# Replacements in a minibinder against a Streptomyces cysteine hydrolase

The target was a cysteine hydrolase from an unclassified Streptomyces.

Target sequence: MTHPVEALIVVDVQSAFVVGDGAVPEADRLVERTTDLIARARTGGALVVHLQNDGQPGADDEPHTPGWELHHPVEPGPTEVVIRKPRDDGFDGTTLGGVLAGVETLAVCGVMSEMCVQATARTALARGYRVVLPYDAHATQNVPAAPGISEEIPAATVSRVAAWALGSDADTTTHSADVTFTAPGRA

Starting binder sequence: EELTEEQIEELFLKYVEENNIDVLKFENGEPEPEYQFKNGKVNVLFVDKDLKRHAVLFYPDKTHKELK

Backbone model:
């Protein structure tokens, strides 16, 4: 029996990464699964946190450009918040730890599996949260071939390894449809 | 005219004082209010010591609305 999730962390689901030529290969699936997770988190009274990455000048996710905008509509309120972040780890230099006060179990979804998603999940584990990383609700880019190092690595393989690398303490094999939600900080 | 960061901090502190809200704070500086600036308005999200979550929207004229 998995614990109900008290907070959903939606990592960097921004137009640059899910729409158009720069989108991750699995963008359609990712958007569908994160839409469902967000809706069910809201209904269940869980905290919904949208992390928004501030890219460098000239990056596809440079602040205040079309690519930087969150893809999902945000419903502002006491249990739904946007947190801008300057680094991969969503906890680093942000208010995320404070926003999660009283949370024991959280889920992480979004992009990129091996970067911001993994960094955030790993810090959550180190801070003692129960972490659910639904296997179908994170995605990434293909890793380009590098001469003398590797051929191109498919995005799905990268996502699998990123989740696997979190170790046995994280739930990385639950399907997003099987995640259940509850309000934070209540028995 | 848009509120400055200093003006928002002042409004937030006044709000919590006037409403007798004990904002949750750890010795390491966490948690602290999250400020979301958009279209000249600022949504301030914070947690109190009873773990109740608050969201207060401040307008450029320094009025506010509590979000539900």
């Amino acid at each position: 029996m998995t614990h109900p999730v008290e907070a959903l962390i939606v990592v960097d689901v921004q137009s640059a990464f899910v729409v158009g030529d720069g989108a991750v290969p699995e963008a359609d699936r990712l958007v569908e699964r994160t839409t469902d997770l967000i809706a069910r988190a809201r209904t269940g009274g869980a905290l919904v946190v949208h992390l928004q990455n501030d890219g460098q000048p000239g990056a596809d996710d440079e602040p205040h450009t079309p690519g930087w905008e969150l893809h999902h509509p945000v419903e502002p309120g006491p249990t739904e918040v946007v947190i801008r972040k300057p680094r991969d780890d969503g906890f680093d230099g942000t208010t995320l730890g404070g926003v999660l006060a009283g949370v024991e179990t959280l889920a992480v979804c979004g992009v990129m599996s091996e970067m911001c998603v993994q960094a955030t999940a790993r810090t959550a584990l180190a801070r003692g949260y129960r972490v659910v990383l639904p296997y179908d609700a994170h995605a990434t880019q293909n890793v380009p071939a590098a001469p003398g190092i590797s051929e191109e690595i498919p995005a799905a393989t990268v996502s699998r390894v990123a989740a696997w690398a979190l170790g046995s303490d994280a739930d990385t094999t639950t399907h997003s449809a099987d995640v259940t939600f509850t309000a934070p900080g209540r028995a | 005219e848009e509120l400055t960061e200093e003006q928002i901090e002042e409004l937030f502190l006044k709000y919590v004082e006037e409403n007798n809200i004990d904002v949750l704070k750890f010795e390491n500086g966490e948690p602290e209010p999250e400020y979301q600036f958009k279209n000249g308005k600022v949504n301030v999200l914070f947690v109190d010591k009873d773990l109740k979550r608050h969201a207060v929207l401040f307008y450029p004229d320094k009025t506010h609305k509590e979000l539900k």

All structures and binding outcomes described here were predicted by computation, and none came from an assay.

## Round 1: R53W

Introduced into the starting design, which served as the first baseline, R53W produced a large loss in predicted binding. R53, on the binder's third strand, had rested against target P78 and P184 and hydrogen-bonded to the backbone of target V99 and A101. With tryptophan there, the binder could not be placed reliably. Arginine carries hydrogen-bond donors at the end of a long, flexible chain, and a rigid indole probably could not reach the same backbone groups.

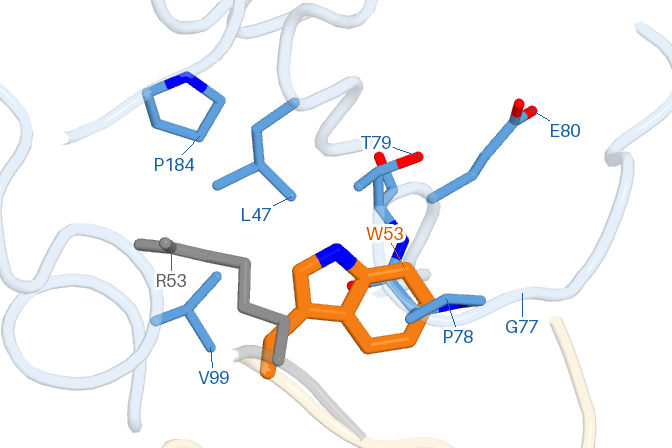
R53W laid onto the baseline pose, with the old side chain in gray, the new one in orange and target residues, including P78, V99 and P184, in blue. Each close-up shows one of several predicted models, with close polar atoms joined by dashes; the text counts only contacts that most of the models share.

## Round 2: P33Q and R53I

Judged against the baseline, P33Q with R53I conferred greatly diminished predicted binding. P33, on the binder's first strand, had only grazed target T95, whereas R53 had bonded to the target backbone. The variant had no dependable binding position. Isoleucine's side chain cannot form hydrogen bonds, which offered a likely explanation, although the effects of the two replacements were not separated.

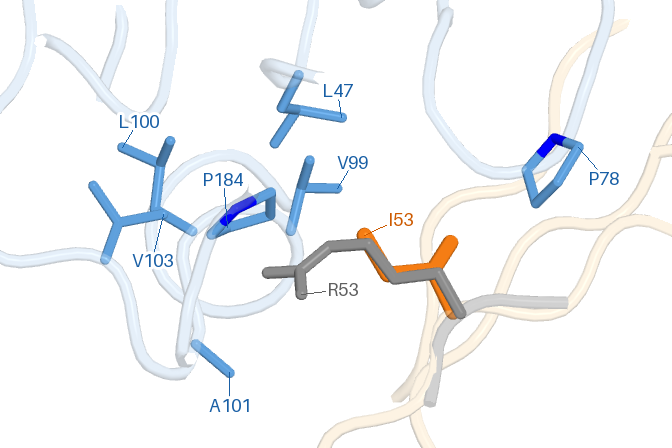
R53I overlaid on the baseline pose, near target P78, V99 and A101.

## Round 3: R53Q and A55M

Under R53Q and A55M, the interface was predicted to become much weaker. Both positions lay on the binder's third strand, where A55 had fitted against target G77 and P78, and no trustworthy complex emerged once they were replaced. Glutamine can donate hydrogen bonds but lacks arginine's reach and charge, while methionine may have been too large to sit so close to the target loop. Either could have caused the loss.

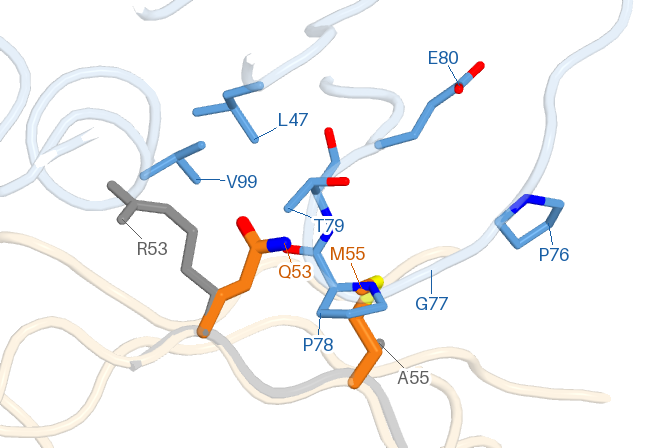
R53Q and A55M laid onto the baseline pose, with target G77, P78 and V99.

## Round 4: P31I and R53I

The variant with P31I and R53I was set against the baseline, and its predicted binding was far inferior. P31, in a binder loop, had lain against G98 in a target helix. The variant's placement was too uncertain to give new contacts. Removing proline may have loosened the loop, but the loss of arginine's backbone bonds, shared with the earlier rounds, could have been sufficient.

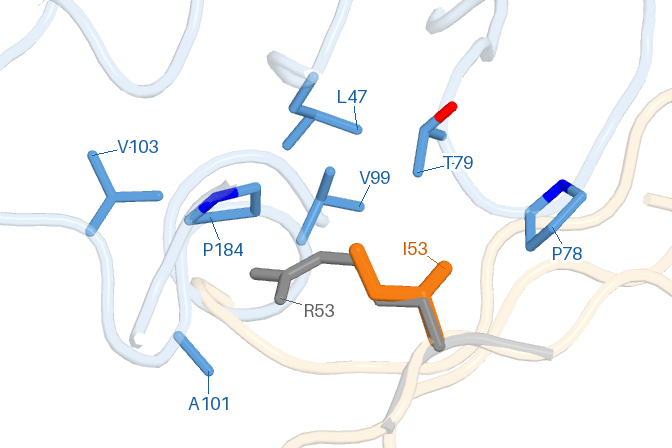
R53I superimposed on the baseline pose, beside target V99, A101 and P184.

## Round 5: Q36L

Modeling suggested that, upon Q36L, the binder lost affinity for the target. Q36, on the binder's first strand, had contacted V82 on a target strand, and leucine kept that contact. Elsewhere, binder F26, P31 and E34 gained packing against target G98, T94 and T95, respectively. Leucine would ordinarily suit a valine neighbor, and the contacts did not explain the decline.

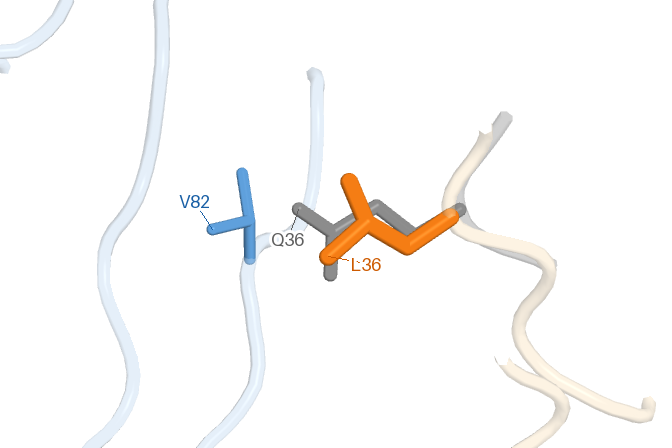
Q36L beside target V82.

## Round 6: P33A

Introduced into the baseline, P33A produced a loss in predicted binding. Proline and alanine each just brushed target T95, so the contacts gave no clear reason. Proline restricts backbone motion, and it may have helped hold the binder's first strand in position in this design.

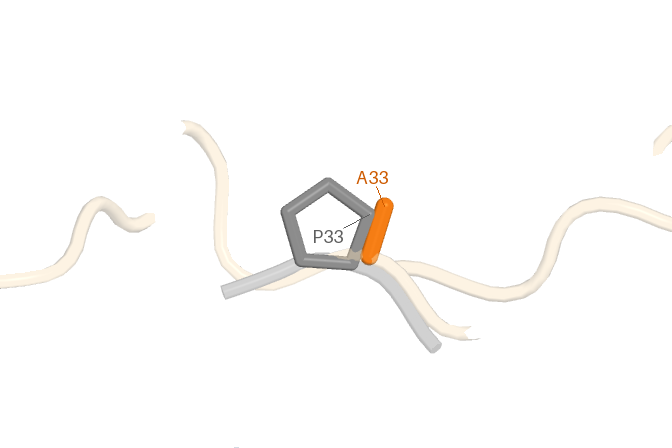
P33A, with no target residue close enough to be drawn.

## Round 7: E34Y and L45Y

Judged against the baseline, E34Y with L45Y conferred sharply diminished binding in the prediction. E34, on the binder's first strand, had lain against target V81 and I83 and hydrogen-bonded to target T95. L45, on its second strand, had covered target P78 and V81. No reliable arrangement was found for the double tyrosine variant. Losing the carboxylate that suited the threonine hydroxyl, or pushing a tyrosine hydroxyl into a nonpolar patch, could each have contributed.

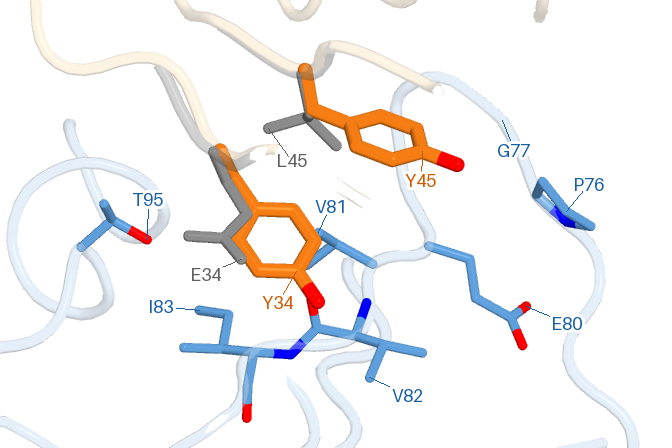
E34Y and L45Y overlaid on the baseline pose, with target V81, I83 and T95.

## Round 8: E34M and R53E

Under E34M and R53E, the modeled interface became far weaker. The pair replaced the binder side chains that had hydrogen-bonded to target T95, V99 and A101, and the binder's position was left unresolved. Methionine is a poor partner for a hydroxyl, and glutamate cannot donate to backbone carbonyls, so both polar attachments were probably compromised.

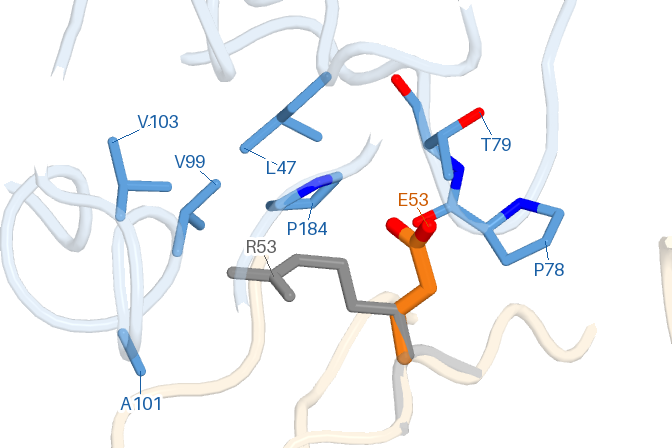
R53E laid onto the baseline pose, near target P78, V99 and A101.

## Round 9: P31A and L67F

The variant with P31A and L67F was set against the baseline, and its computed binding was inferior. Alanine retained only a trace of proline's contact with target G98. Near the binder's C terminus, phenylalanine met target P76 and G77 as leucine had. Binder E30 gained a backbone-to-backbone hydrogen bond with target G98, but binder E34 lost its packing on target I83, and binder L45 came away from target P78. This suggested a shift that cost the strands more than the loop gained.

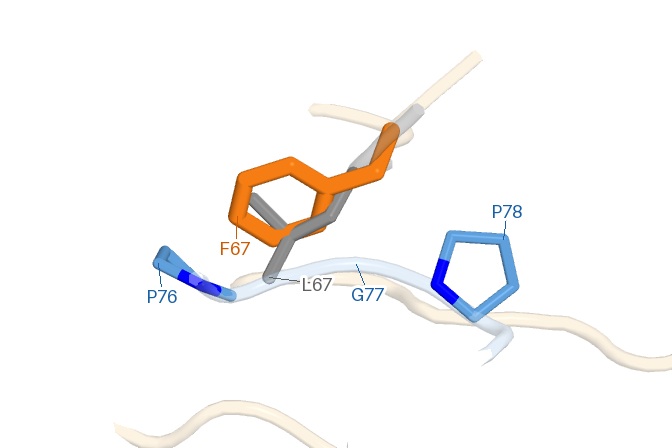
L67F beside target P76, G77 and P78.

## Round 10: P33L and L51S

Modeling suggested that, upon P33L and L51S, the binder retained about the same affinity, and the baseline was kept. Binder position 33 stayed in marginal contact with target T95. On the binder's third strand, L51 had touched target A101, whereas serine met target A187. Binder L24 gained contact with target G98, and binder F26 with target T94 and T95, while binder R53 lost target P184. These changes may have offset one another.

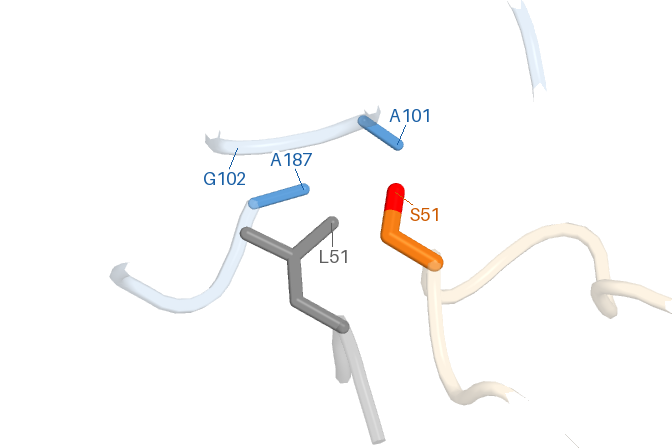
L51S with target A101, G102 and A187.

## Round 11: P33T and L67V

Introduced into the baseline, P33T and L67V produced a large loss in predicted binding. Binder P33 had scarcely reached target T95, and binder L67 had leaned on target P76 and G77. The variant could not be positioned with confidence. Valine may have been too short to reach that loop, and losing proline may have freed the binder backbone, but neither replacement was examined alone.

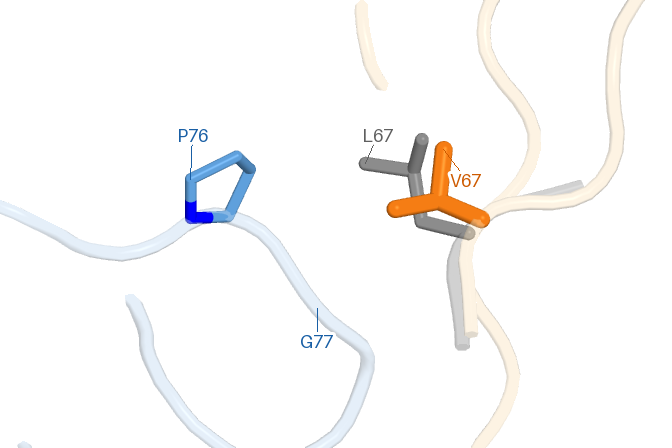
L67V near target P76 and G77.

## Round 12: P33A and L45F

Judged against the baseline, P33A with L45F conferred greatly improved predicted binding, and both were carried forward. On the binder's second strand, F45 kept leucine's contacts with target P78 and V81 and also reached target V99. Binder A33 still only skimmed target T95. Binder F26 gained packing on target T94 and T95, as did binder E34 on T95.

Because P33A alone had been unfavorable in the same baseline, the gain pointed to L45F. The larger nonpolar ring probably bridged the target's loop, strand and helix better than leucine. Tyrosine had fared very differently in round 7, but it carried a hydroxyl and came with the loss of E34.

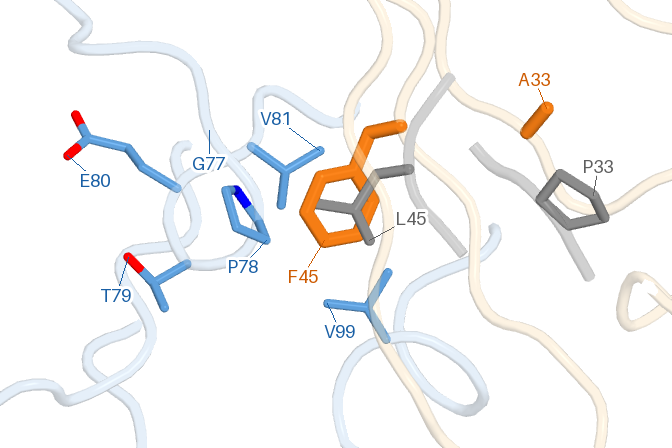
L45F and P33A, with target residues including P78, V81 and V99.

## Round 13: L24E

Under L24E, the interface was predicted to become weaker than that of the new baseline. L24, in a binder loop, had lightly touched target G98, while glutamate made no lasting contact with the target. Binder E32 also lost its packing on target T95. An added negative charge in this already acidic stretch of the binder may have displaced the loop.

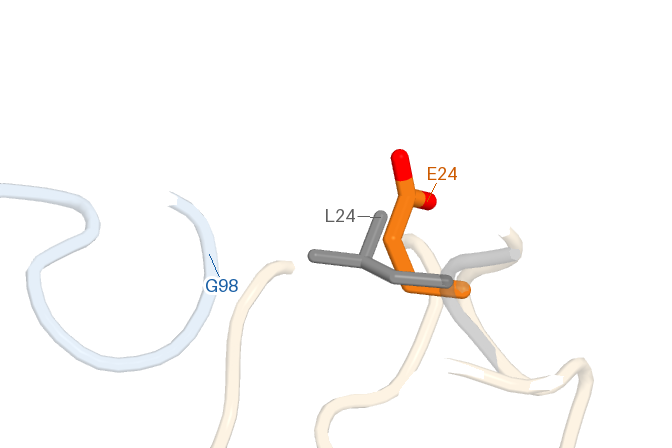
L24E near target G98.

## Round 14: F45E and L67Q

The variant with F45E and L67Q was set against the baseline, and its predicted binding was far inferior. Binder F45 had covered target P78, V81 and V99, and binder L67 had lain on target P76 and G77. With both made polar, no credible complex was obtained. Burying a charge or an amide on such nonpolar surfaces is costly, which probably explained the loss, though the share of each replacement was unknown.

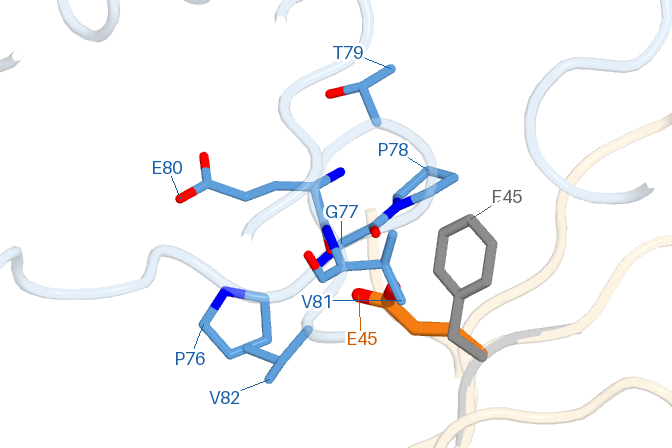
F45E superimposed on the baseline pose, with target P78, E80 and V81.

## Round 15: E32Q and Q36L

Modeling suggested that, upon E32Q and Q36L, the binder gained affinity, and both entered the baseline. In the binder loop, E32 had rested on target T95, whereas glutamine only grazed T95 and G98. Binder L36 contacted target V82, as Q36 had.

Q36L alone had been unfavorable in round 5, before A33 and F45 were present. Removing the loop charge may have helped, or leucine may have suited the target strand better in the altered binder. The contacts did not distinguish these possibilities.

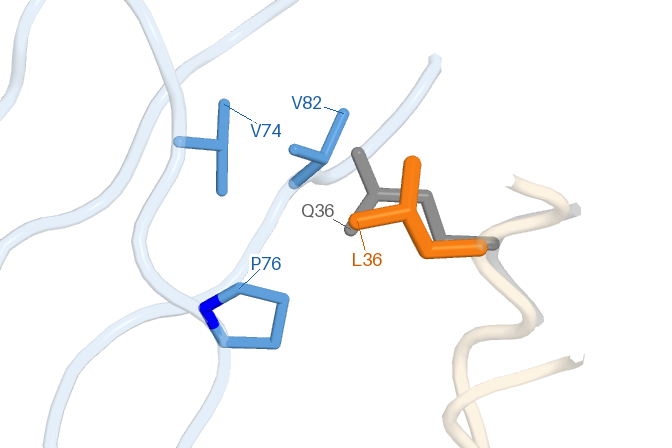
Q36L with target V74, P76 and V82.

## Round 16: L51G

Introduced into the baseline, L51G produced a gain in predicted binding and was carried forward. Binder L51 had by then been in contact with target A101 and A187, and glycine kept only a faint contact with A101. Meanwhile V47, on the binder's second strand, gained packing against target G98. Removing a bulky side chain may have let the sheet settle closer to the target helix. Serine had brought no gain in round 10, but it was paired with P33L in an earlier baseline.

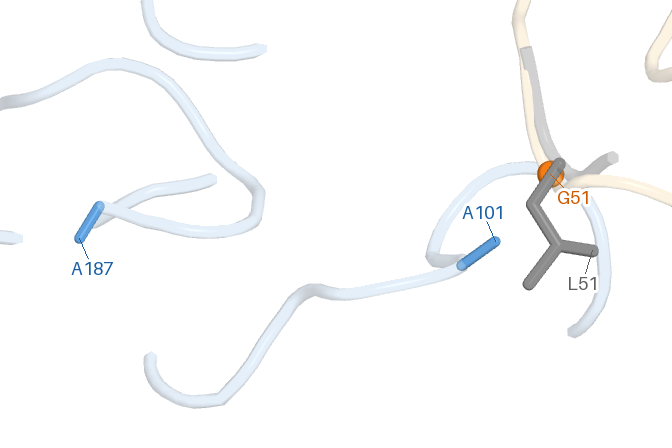
L51G beside target A101 and A187.

## Round 17: V47A and K68F

Judged against the baseline, V47A with K68F conferred much poorer predicted binding. Binder V47 had sat against target G98 and V99, while the binder's terminal K68 had hardly reached target P78. The variant had no well-defined placement. Alanine may have left a gap against the helix, or the new ring may have disturbed the fit at the target loop, and the pairing left the cause open.

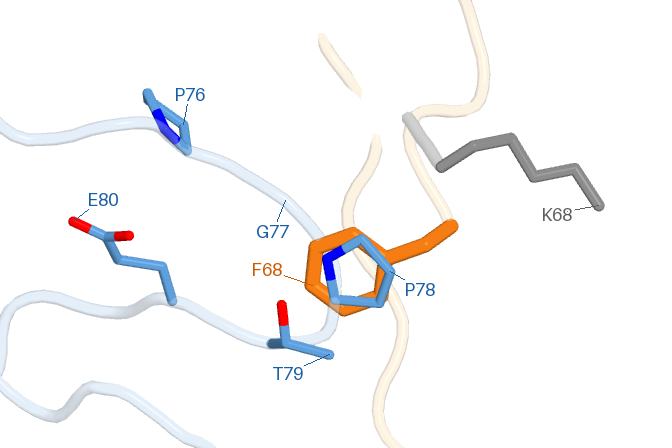
K68F overlaid on the baseline pose, near target P76, G77 and P78.

## Round 18: F26W

Under F26W, the modeled interface became neither clearly stronger nor weaker, and the replacement was not kept. Both rings lay against target T94 and T95 from the same binder loop. Target G98 gained contact with binder L24 and lost it with binder V47. The threonine surface appeared to accept either aromatic side chain, with no benefit from the larger one.

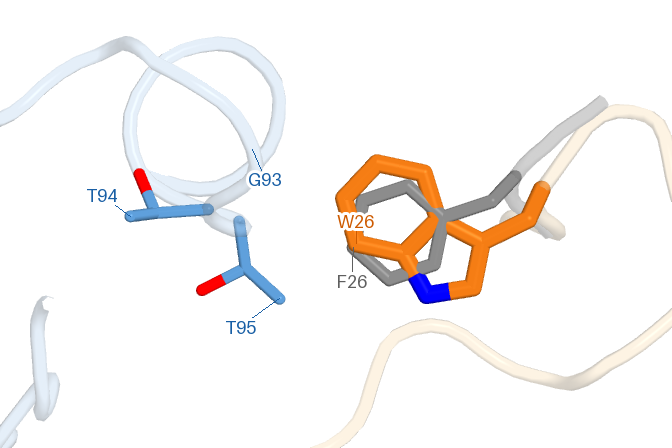
F26W with target G93, T94 and T95.

## The final design

The best design was the baseline established in round 16, carrying E32Q, P33A, Q36L, L45F and L51G. Its predicted binding was far better than that of the starting design, and its interface was modeled with confidence.

Final binder sequence: EELTEEQIEELFLKYVEENNIDVLKFENGEPQAEYLFKNGKVNVFFVDKDGKRHAVLFYPDKTHKELK

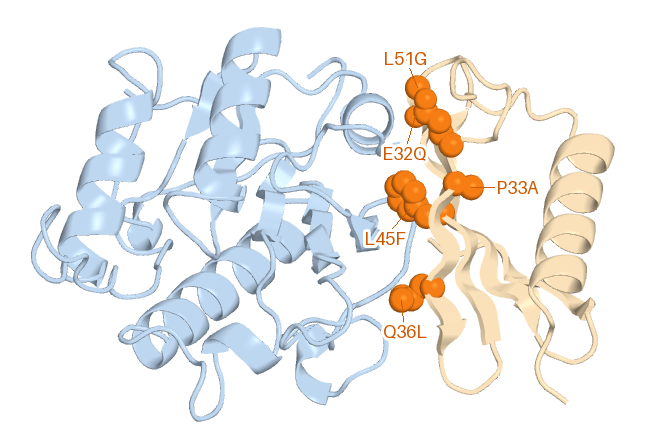
The whole final complex, with the target in pale blue, the binder in pale orange and the side chains that differ from the start as orange spheres.

## What the target wanted from a binder

The predictions favored a nonpolar sheet face supported by specific hydrogen bonds. Phenylalanine at binder position 45 spanned target P78, V81 and V99, with binder V47 against target G98 and V99. Arginine at binder position 53 bonded to the backbone of target V99 and A101 and, in the final design, rested on target L47. Glutamate at binder position 34 bonded to target T95 and lay along target V81 and I83. Every variant lacking R53 or E34 fared far worse, although only R53 was ever replaced alone.

Around this center, the favored design had an aromatic ring at binder position 26 over target T94 and T95, and leucine at binder position 36 against target P76 and V82. The target loop from P76 to P78 was met by binder N43, the small A55 and the nonpolar L67. Glycine was preferred to leucine at binder position 51. P33A and Q36L appeared in improved designs only with partner replacements, and each was unfavorable alone in the starting design.

The predictions argued against giving up binder R53 or placing an acid at binder position 24. Less directly, through paired replacements, they also argued against removing binder E34, putting polar groups at positions 45 and 67, shortening the side chains at 47 or 67, and adding bulk at 55.